Substitutions in a nanobody against a Myxococcia ferredoxin-type protein

The starting design was a nanobody modelled against a 4Fe-4S ferredoxin-type domain-containing protein from Myxococcia, with all three CDR loops touching the target.

Target sequence, possibly one domain of the protein: MNKLARMFKLGLAYTVALFTAFASLPACDDLEAAYDCNQICNRYQECLDDDYDTSACASRCRDDAENDNFADQAEDCQACIDDRSCVDATFGCAAECAAIVP

Starting nanobody: DVQLVESGGGLVQPGGSLRLSCAYSGSNIKLLAADWYRQAPGKERELVAGIEVYGSNKADSTNYADSVKGRFTISRDSAKNTVYLQMNSLKPEDTAVYYCNALLRVRVVIENYWGQGTQVTVSS

Residues are numbered sequentially along each chain, not by an antibody scheme. The nanobody sat across two stretches of helix and loop on the target, roughly R43 to D50 and D82 to F91. K30 of CDR1 formed a salt bridge with target D50. CDR2 spanned both stretches, with backbone hydrogen bonds from V53, Y54 and S56 to target C86, R43 and E46 respectively, and salt bridges from K58 to target D82 and D83. In CDR3, R105 reached target Y44 and L48, while L103 and I110 rested on target V87 and F91.

All structures and effects on binding described here are a prediction model's estimates, presumably sensible but never measured. Each round changed the parent sequence, meaning the best design up to that point.

Round 1. Changing Y to T at position 54, in CDR2, gave a design predicted to bind far worse. The tyrosine had lain against target R84 and S85. Threonine kept the backbone hydrogen bond to target R43 but reached neither loop residue, and binder E52 also stopped packing against S85. A short, branched side chain probably could not replace the broad face of the ring.

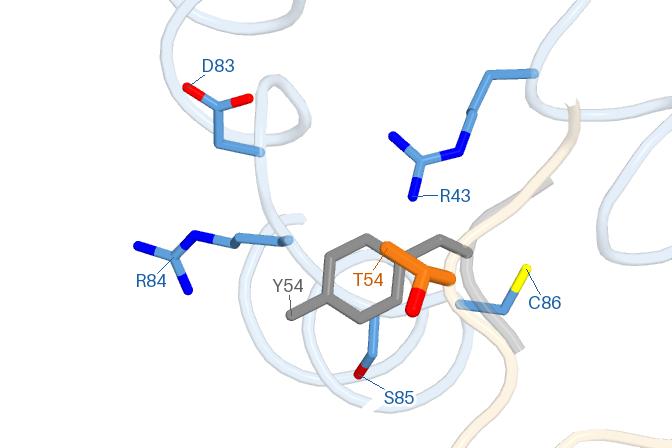
Y to T at position 54 beside target R43, D83, R84, S85 and C86, with the old side chain gray, the new one orange and target residues blue. Throughout, dashed lines are the polar contacts of just the one model drawn; the text follows the consensus of the predictions, so the two can differ.

Round 2. With R to F at position 105, in CDR3, the modelled interface deteriorated sharply. Arginine had packed against target L48 while hydrogen bonding to its backbone and to target Y44. Phenylalanine preserved only the packing. Its ring has no hydrogen-bond donor, which is the likely reason it suited this spot so poorly.

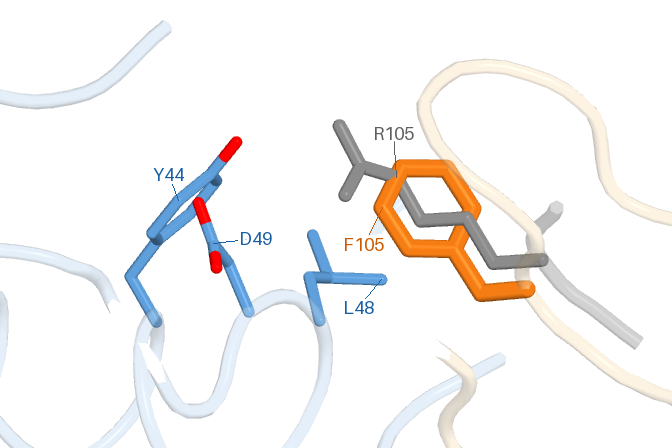
R to F at position 105, with target Y44, L48 and D49.

Round 3. R to M at position 105 lowered the predicted affinity. Methionine resembles the flexible stem of arginine, and it too leaned on target L48, but the hydrogen bonds to Y44 and the L48 backbone were again missing. The penalty was smaller than with the rigid ring, yet both results suggested that arginine's polar tip mattered.

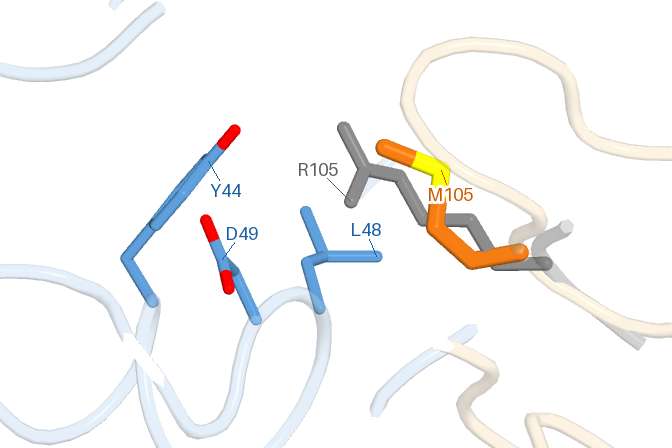
R to M at position 105, near target Y44, L48 and D49.

Round 4. The substitution of E to Y at position 52, in CDR2, was far inferior by the score. Glutamate had touched and hydrogen bonded to target S85, although it sat close to the like charge of target D88. The tyrosine variant could not be placed on the target with confidence, so crowding by the ring is only a guess at the cause.

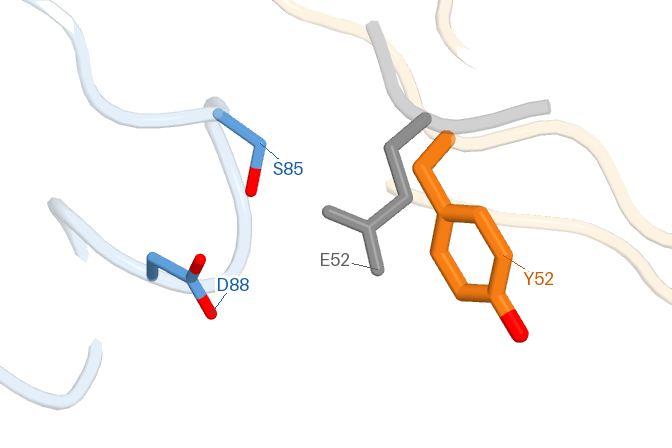
E to Y at position 52, alongside target S85 and D88.

Round 5. Y to N at position 54 made the predicted affinity much lower. Asparagine retained the backbone hydrogen bond to target R43 and some contact with S85, but it fell short of R84. As with threonine, a small polar group seemed unable to cover enough of the target loop.

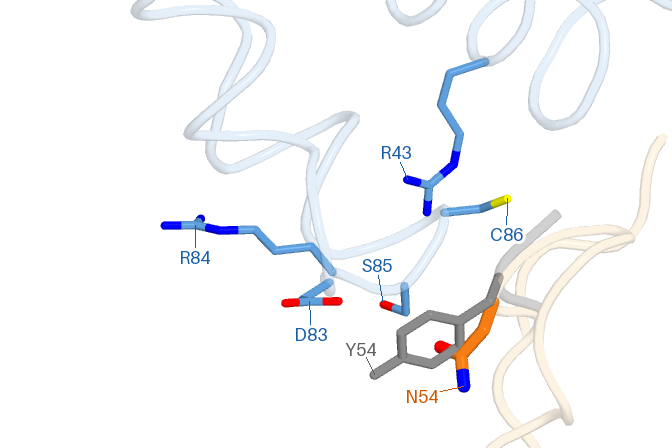
Y to N at position 54, with target R43, D83, R84, S85 and C86.

Round 6. After K to S at position 30, in CDR1, the nanobody was predicted to bind much worse. Lysine had run along target C47, L48 and D50, hydrogen bonding to the E46 backbone and pairing with the charge of D50. No reliable placement emerged for the variant, but serine, short and neutral, would be unlikely to reproduce that arrangement.

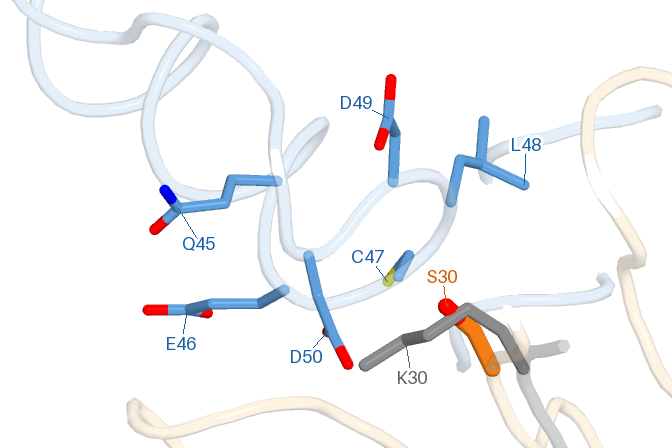
K to S at position 30, beside target residues Q45 through D50.

Round 7. Y to F at position 54 left the predicted affinity about the same, and tyrosine was retained. Phenylalanine kept the backbone hydrogen bond to target R43, covered R84 and S85, and also touched D83. This pointed to the ring as the useful part of tyrosine. Binder E52 lost its packing on S85 here too, so that loss alone was unlikely to explain the threonine result.

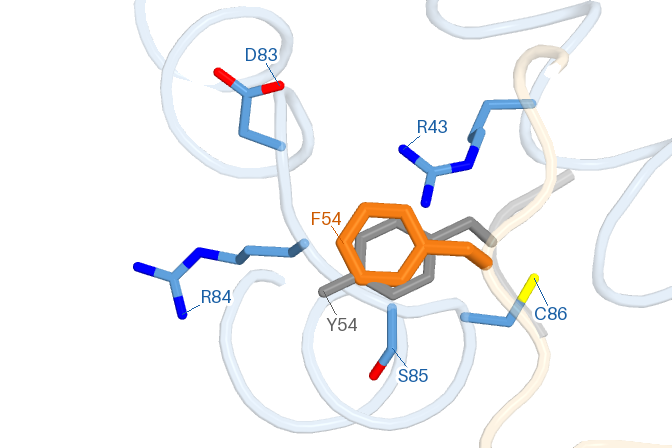
Y to F at position 54, with target R43, D83, R84, S85 and C86.

Round 8. The design with I to V at position 110, in CDR3, was inferior by the score. Both side chains packed against target F91, so the contacts offered no clear explanation. Valine is a carbon smaller and may simply have buried less of the aromatic ring.

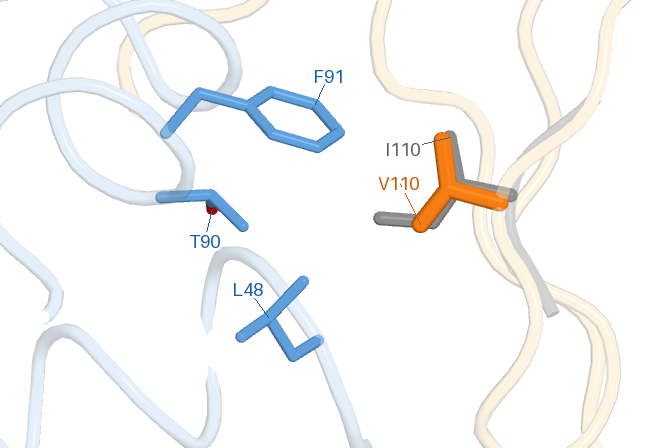
I to V at position 110, near target L48, T90 and F91.

Round 9. With G to Y at position 55, in CDR2, the modelled interface improved, and this design became the parent sequence. Glycine had only grazed target E46 and C86, whereas tyrosine lay against E46, C47 and C86, apparently filling vacant space between the two stretches of the site. Its neighbours adjusted: binder E52 shifted its packing from target S85 to V87, and binder V53 no longer packed against C86.

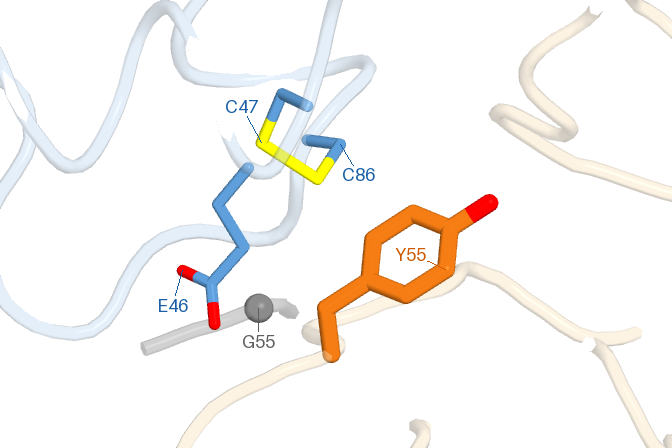
G to Y at position 55, with target E46, C47 and C86.

Round 10. L to M at position 32, in CDR1, was predicted to bind worse. Leucine had rested on target L48, and methionine extended beyond it to C86, V87 and T90. However, binder R105 lost its hydrogen bond to the L48 backbone and binder E52 lost contact with V87. The longer side chain may have gained its contacts by disturbing more valuable ones.

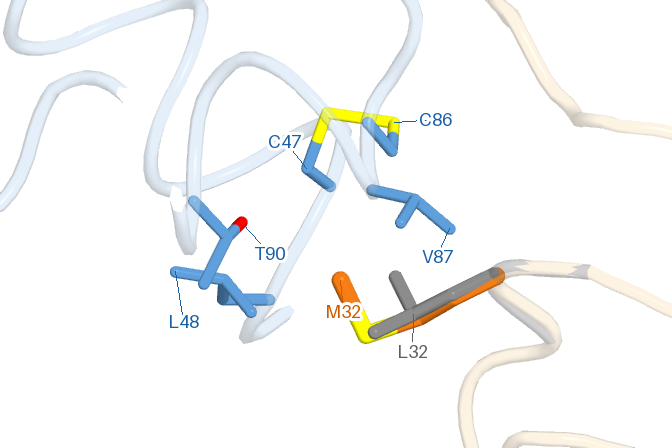
L to M at position 32, with the old binder laid onto the new pose and target C47, L48, C86, V87 and T90 drawn.

Round 11. Predicted affinity was far lower after I to K at position 110. Isoleucine had offered a nonpolar surface to target F91, and the lysine variant found no dependable binding position. Plausibly, a charged, mobile side chain was a poor partner for this hydrophobic patch.

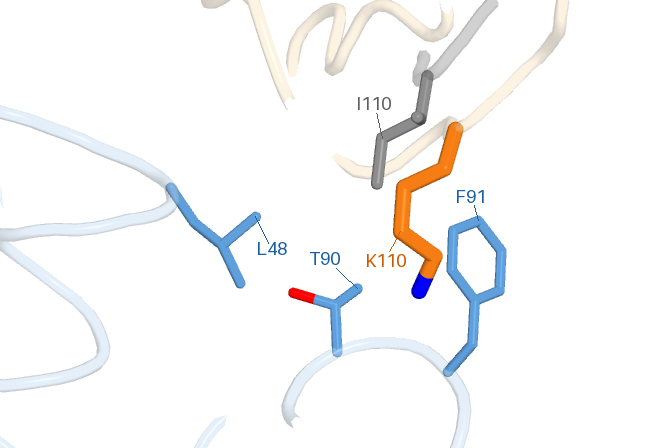
I to K at position 110, near target L48, T90 and F91.

Round 12. Y to F at position 54, now next to binder Y55, was roughly equal to the parent sequence by the score and was not carried forward. In this background Y54 also hydrogen bonded to the backbone of target S85. Phenylalanine gave up that bond while keeping the packing on R84 and S85 and the backbone bond to R43. Again the hydroxyl appeared dispensable.

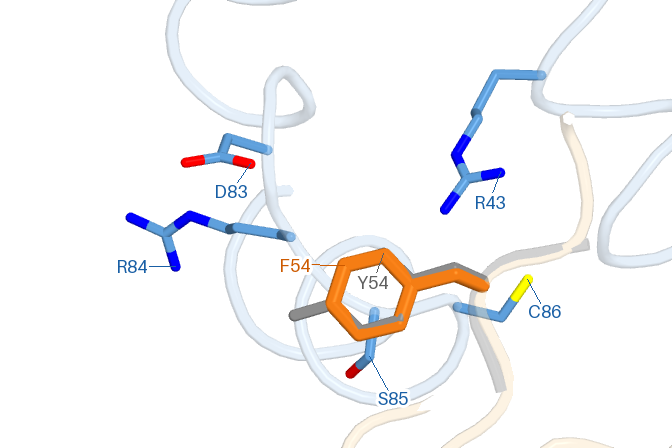
Y to F at position 54 in the Y55 background, with target R43, D83, R84, S85 and C86.

Round 13. The modelled interface deteriorated greatly with L to T at position 32. Leucine had made a hydrophobic contact with target L48, but the threonine variant's placement was too uncertain to read. Being shorter and more polar, threonine may have left L48 uncovered. Together with methionine, it suggested a need for both the shape and the nonpolar character of leucine.

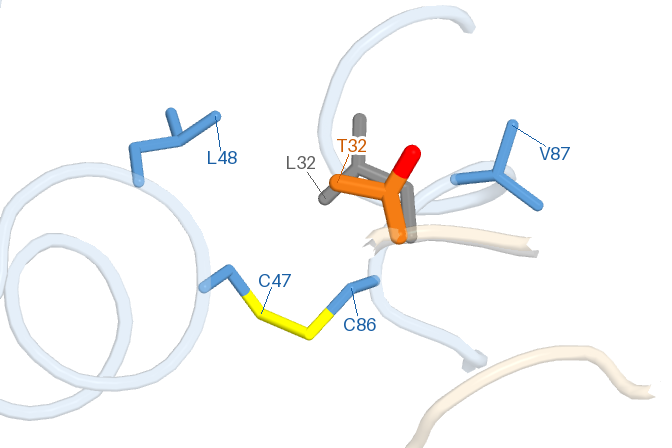
L to T at position 32, beside target C47, L48, C86 and V87.

Round 14. E to M at position 52 gave a lower predicted affinity. Methionine packed against target S85 as well as V87 and removed the like-charge pairing with D88, but it lost glutamate's hydrogen bond to S85. That bond was perhaps worth more than the repulsion cost.

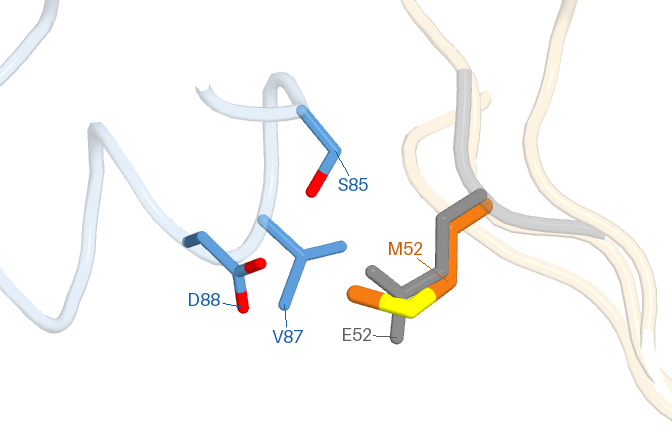
E to M at position 52, with target S85, V87 and D88.

Round 15. Changing Y to L at position 55 was far inferior by the score. Leucine touched target R43 and E46 but gave up tyrosine's contacts with C47 and C86, and binder Y54 lost its backbone hydrogen bond to R43. Hydrophobicity alone was apparently insufficient, as the branched side chain did not span the site the way the flat ring had.

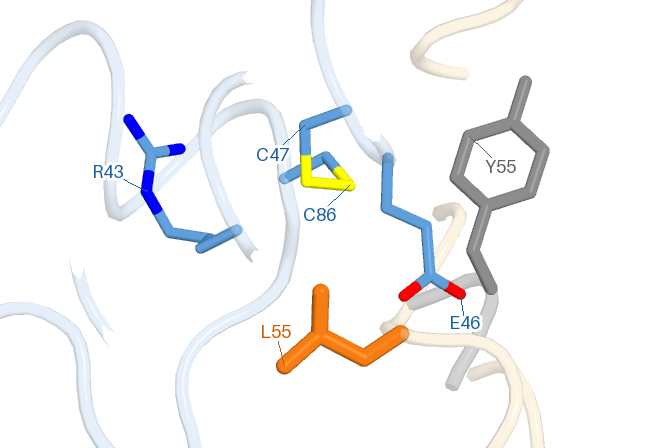
Y to L at position 55, near target R43, E46, C47 and C86.

Round 16. With Y to D at position 55, the design was predicted to bind worse. Aspartate packed against target R43 and E46, forming a salt bridge with the first but facing the like charge of the second, and it reached neither cysteine. The binder also lost E52's contact with V87 and Y54's backbone bond to R43. The salt bridge may explain why the drop was milder than with leucine.

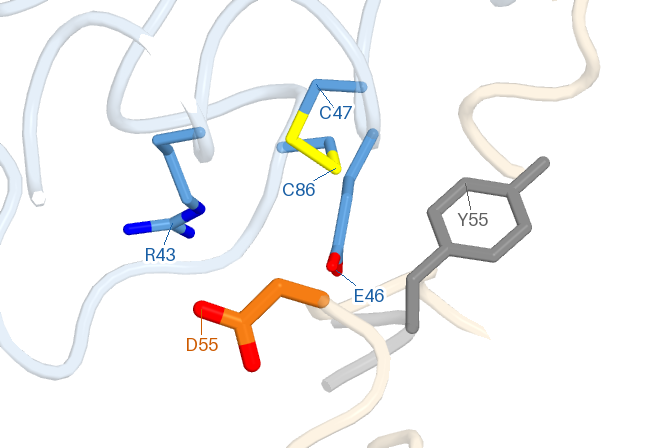
Y to D at position 55, with target R43, E46, C47 and C86.

Round 17. Y to W at position 55 raised the predicted affinity greatly, and the substitution was kept. Tryptophan held tyrosine's contacts with target E46, C47 and C86, extended to Q39, R43 and I81, and hydrogen bonded to the R84 backbone. The large indole, with its NH donor, seemed to suit this space in both shape and chemistry. Binder E52's contact with V87 and Y54's backbone bond to R43 disappeared here as well, so those losses alone probably did not account for the leucine and aspartate results.

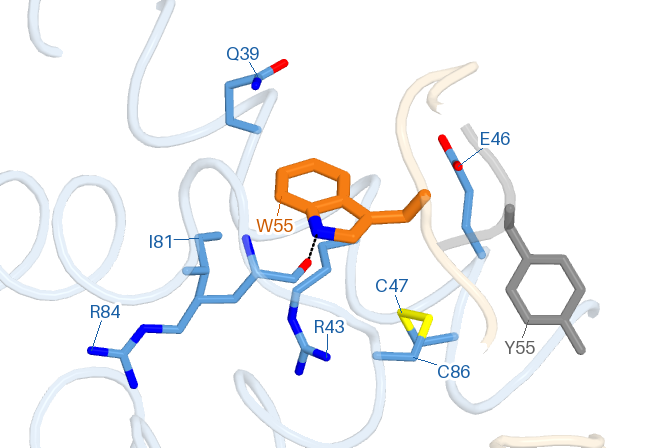
Y to W at position 55, among target Q39, R43, E46, C47, I81, R84 and C86.

The best design overall differed from the start only by G to W at position 55, reached by way of tyrosine. It was predicted to bind far better than the starting nanobody, with a confidently modelled interface.

Final nanobody: DVQLVESGGGLVQPGGSLRLSCAYSGSNIKLLAADWYRQAPGKERELVAGIEVYWSNKADSTNYADSVKGRFTISRDSAKNTVYLQMNSLKPEDTAVYYCNALLRVRVVIENYWGQGTQVTVSS

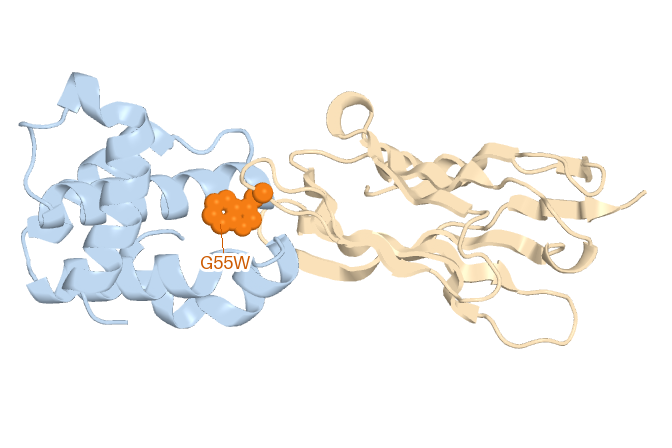
The whole final complex, with the target pale blue, the binder pale orange and the side chain that differs from the start shown as orange spheres.

For this target, the predictions favor a large aromatic residue at binder position 55, preferably tryptophan, to bridge the two stretches of the site. Position 54 calls for a ring, tyrosine or phenylalanine, against target R84 and S85. Hydrogen-bonding side chains are preferred at binder K30, toward target E46 and D50; at R105, toward target Y44 and L48; and at E52, toward target S85 despite the nearby D88. Nonpolar residues of matching shape are favored at binder L32, against target L48, and at I110, against target F91. Binder V53, S56, K58 and L103 also contribute contacts but were not varied. The predictions argue against shrinking the aromatic or hydrophobic side chains, putting charge against F91, replacing the polar anchors with residues that cannot make their bonds, or adding contacts at the expense of R105's hold on the target backbone.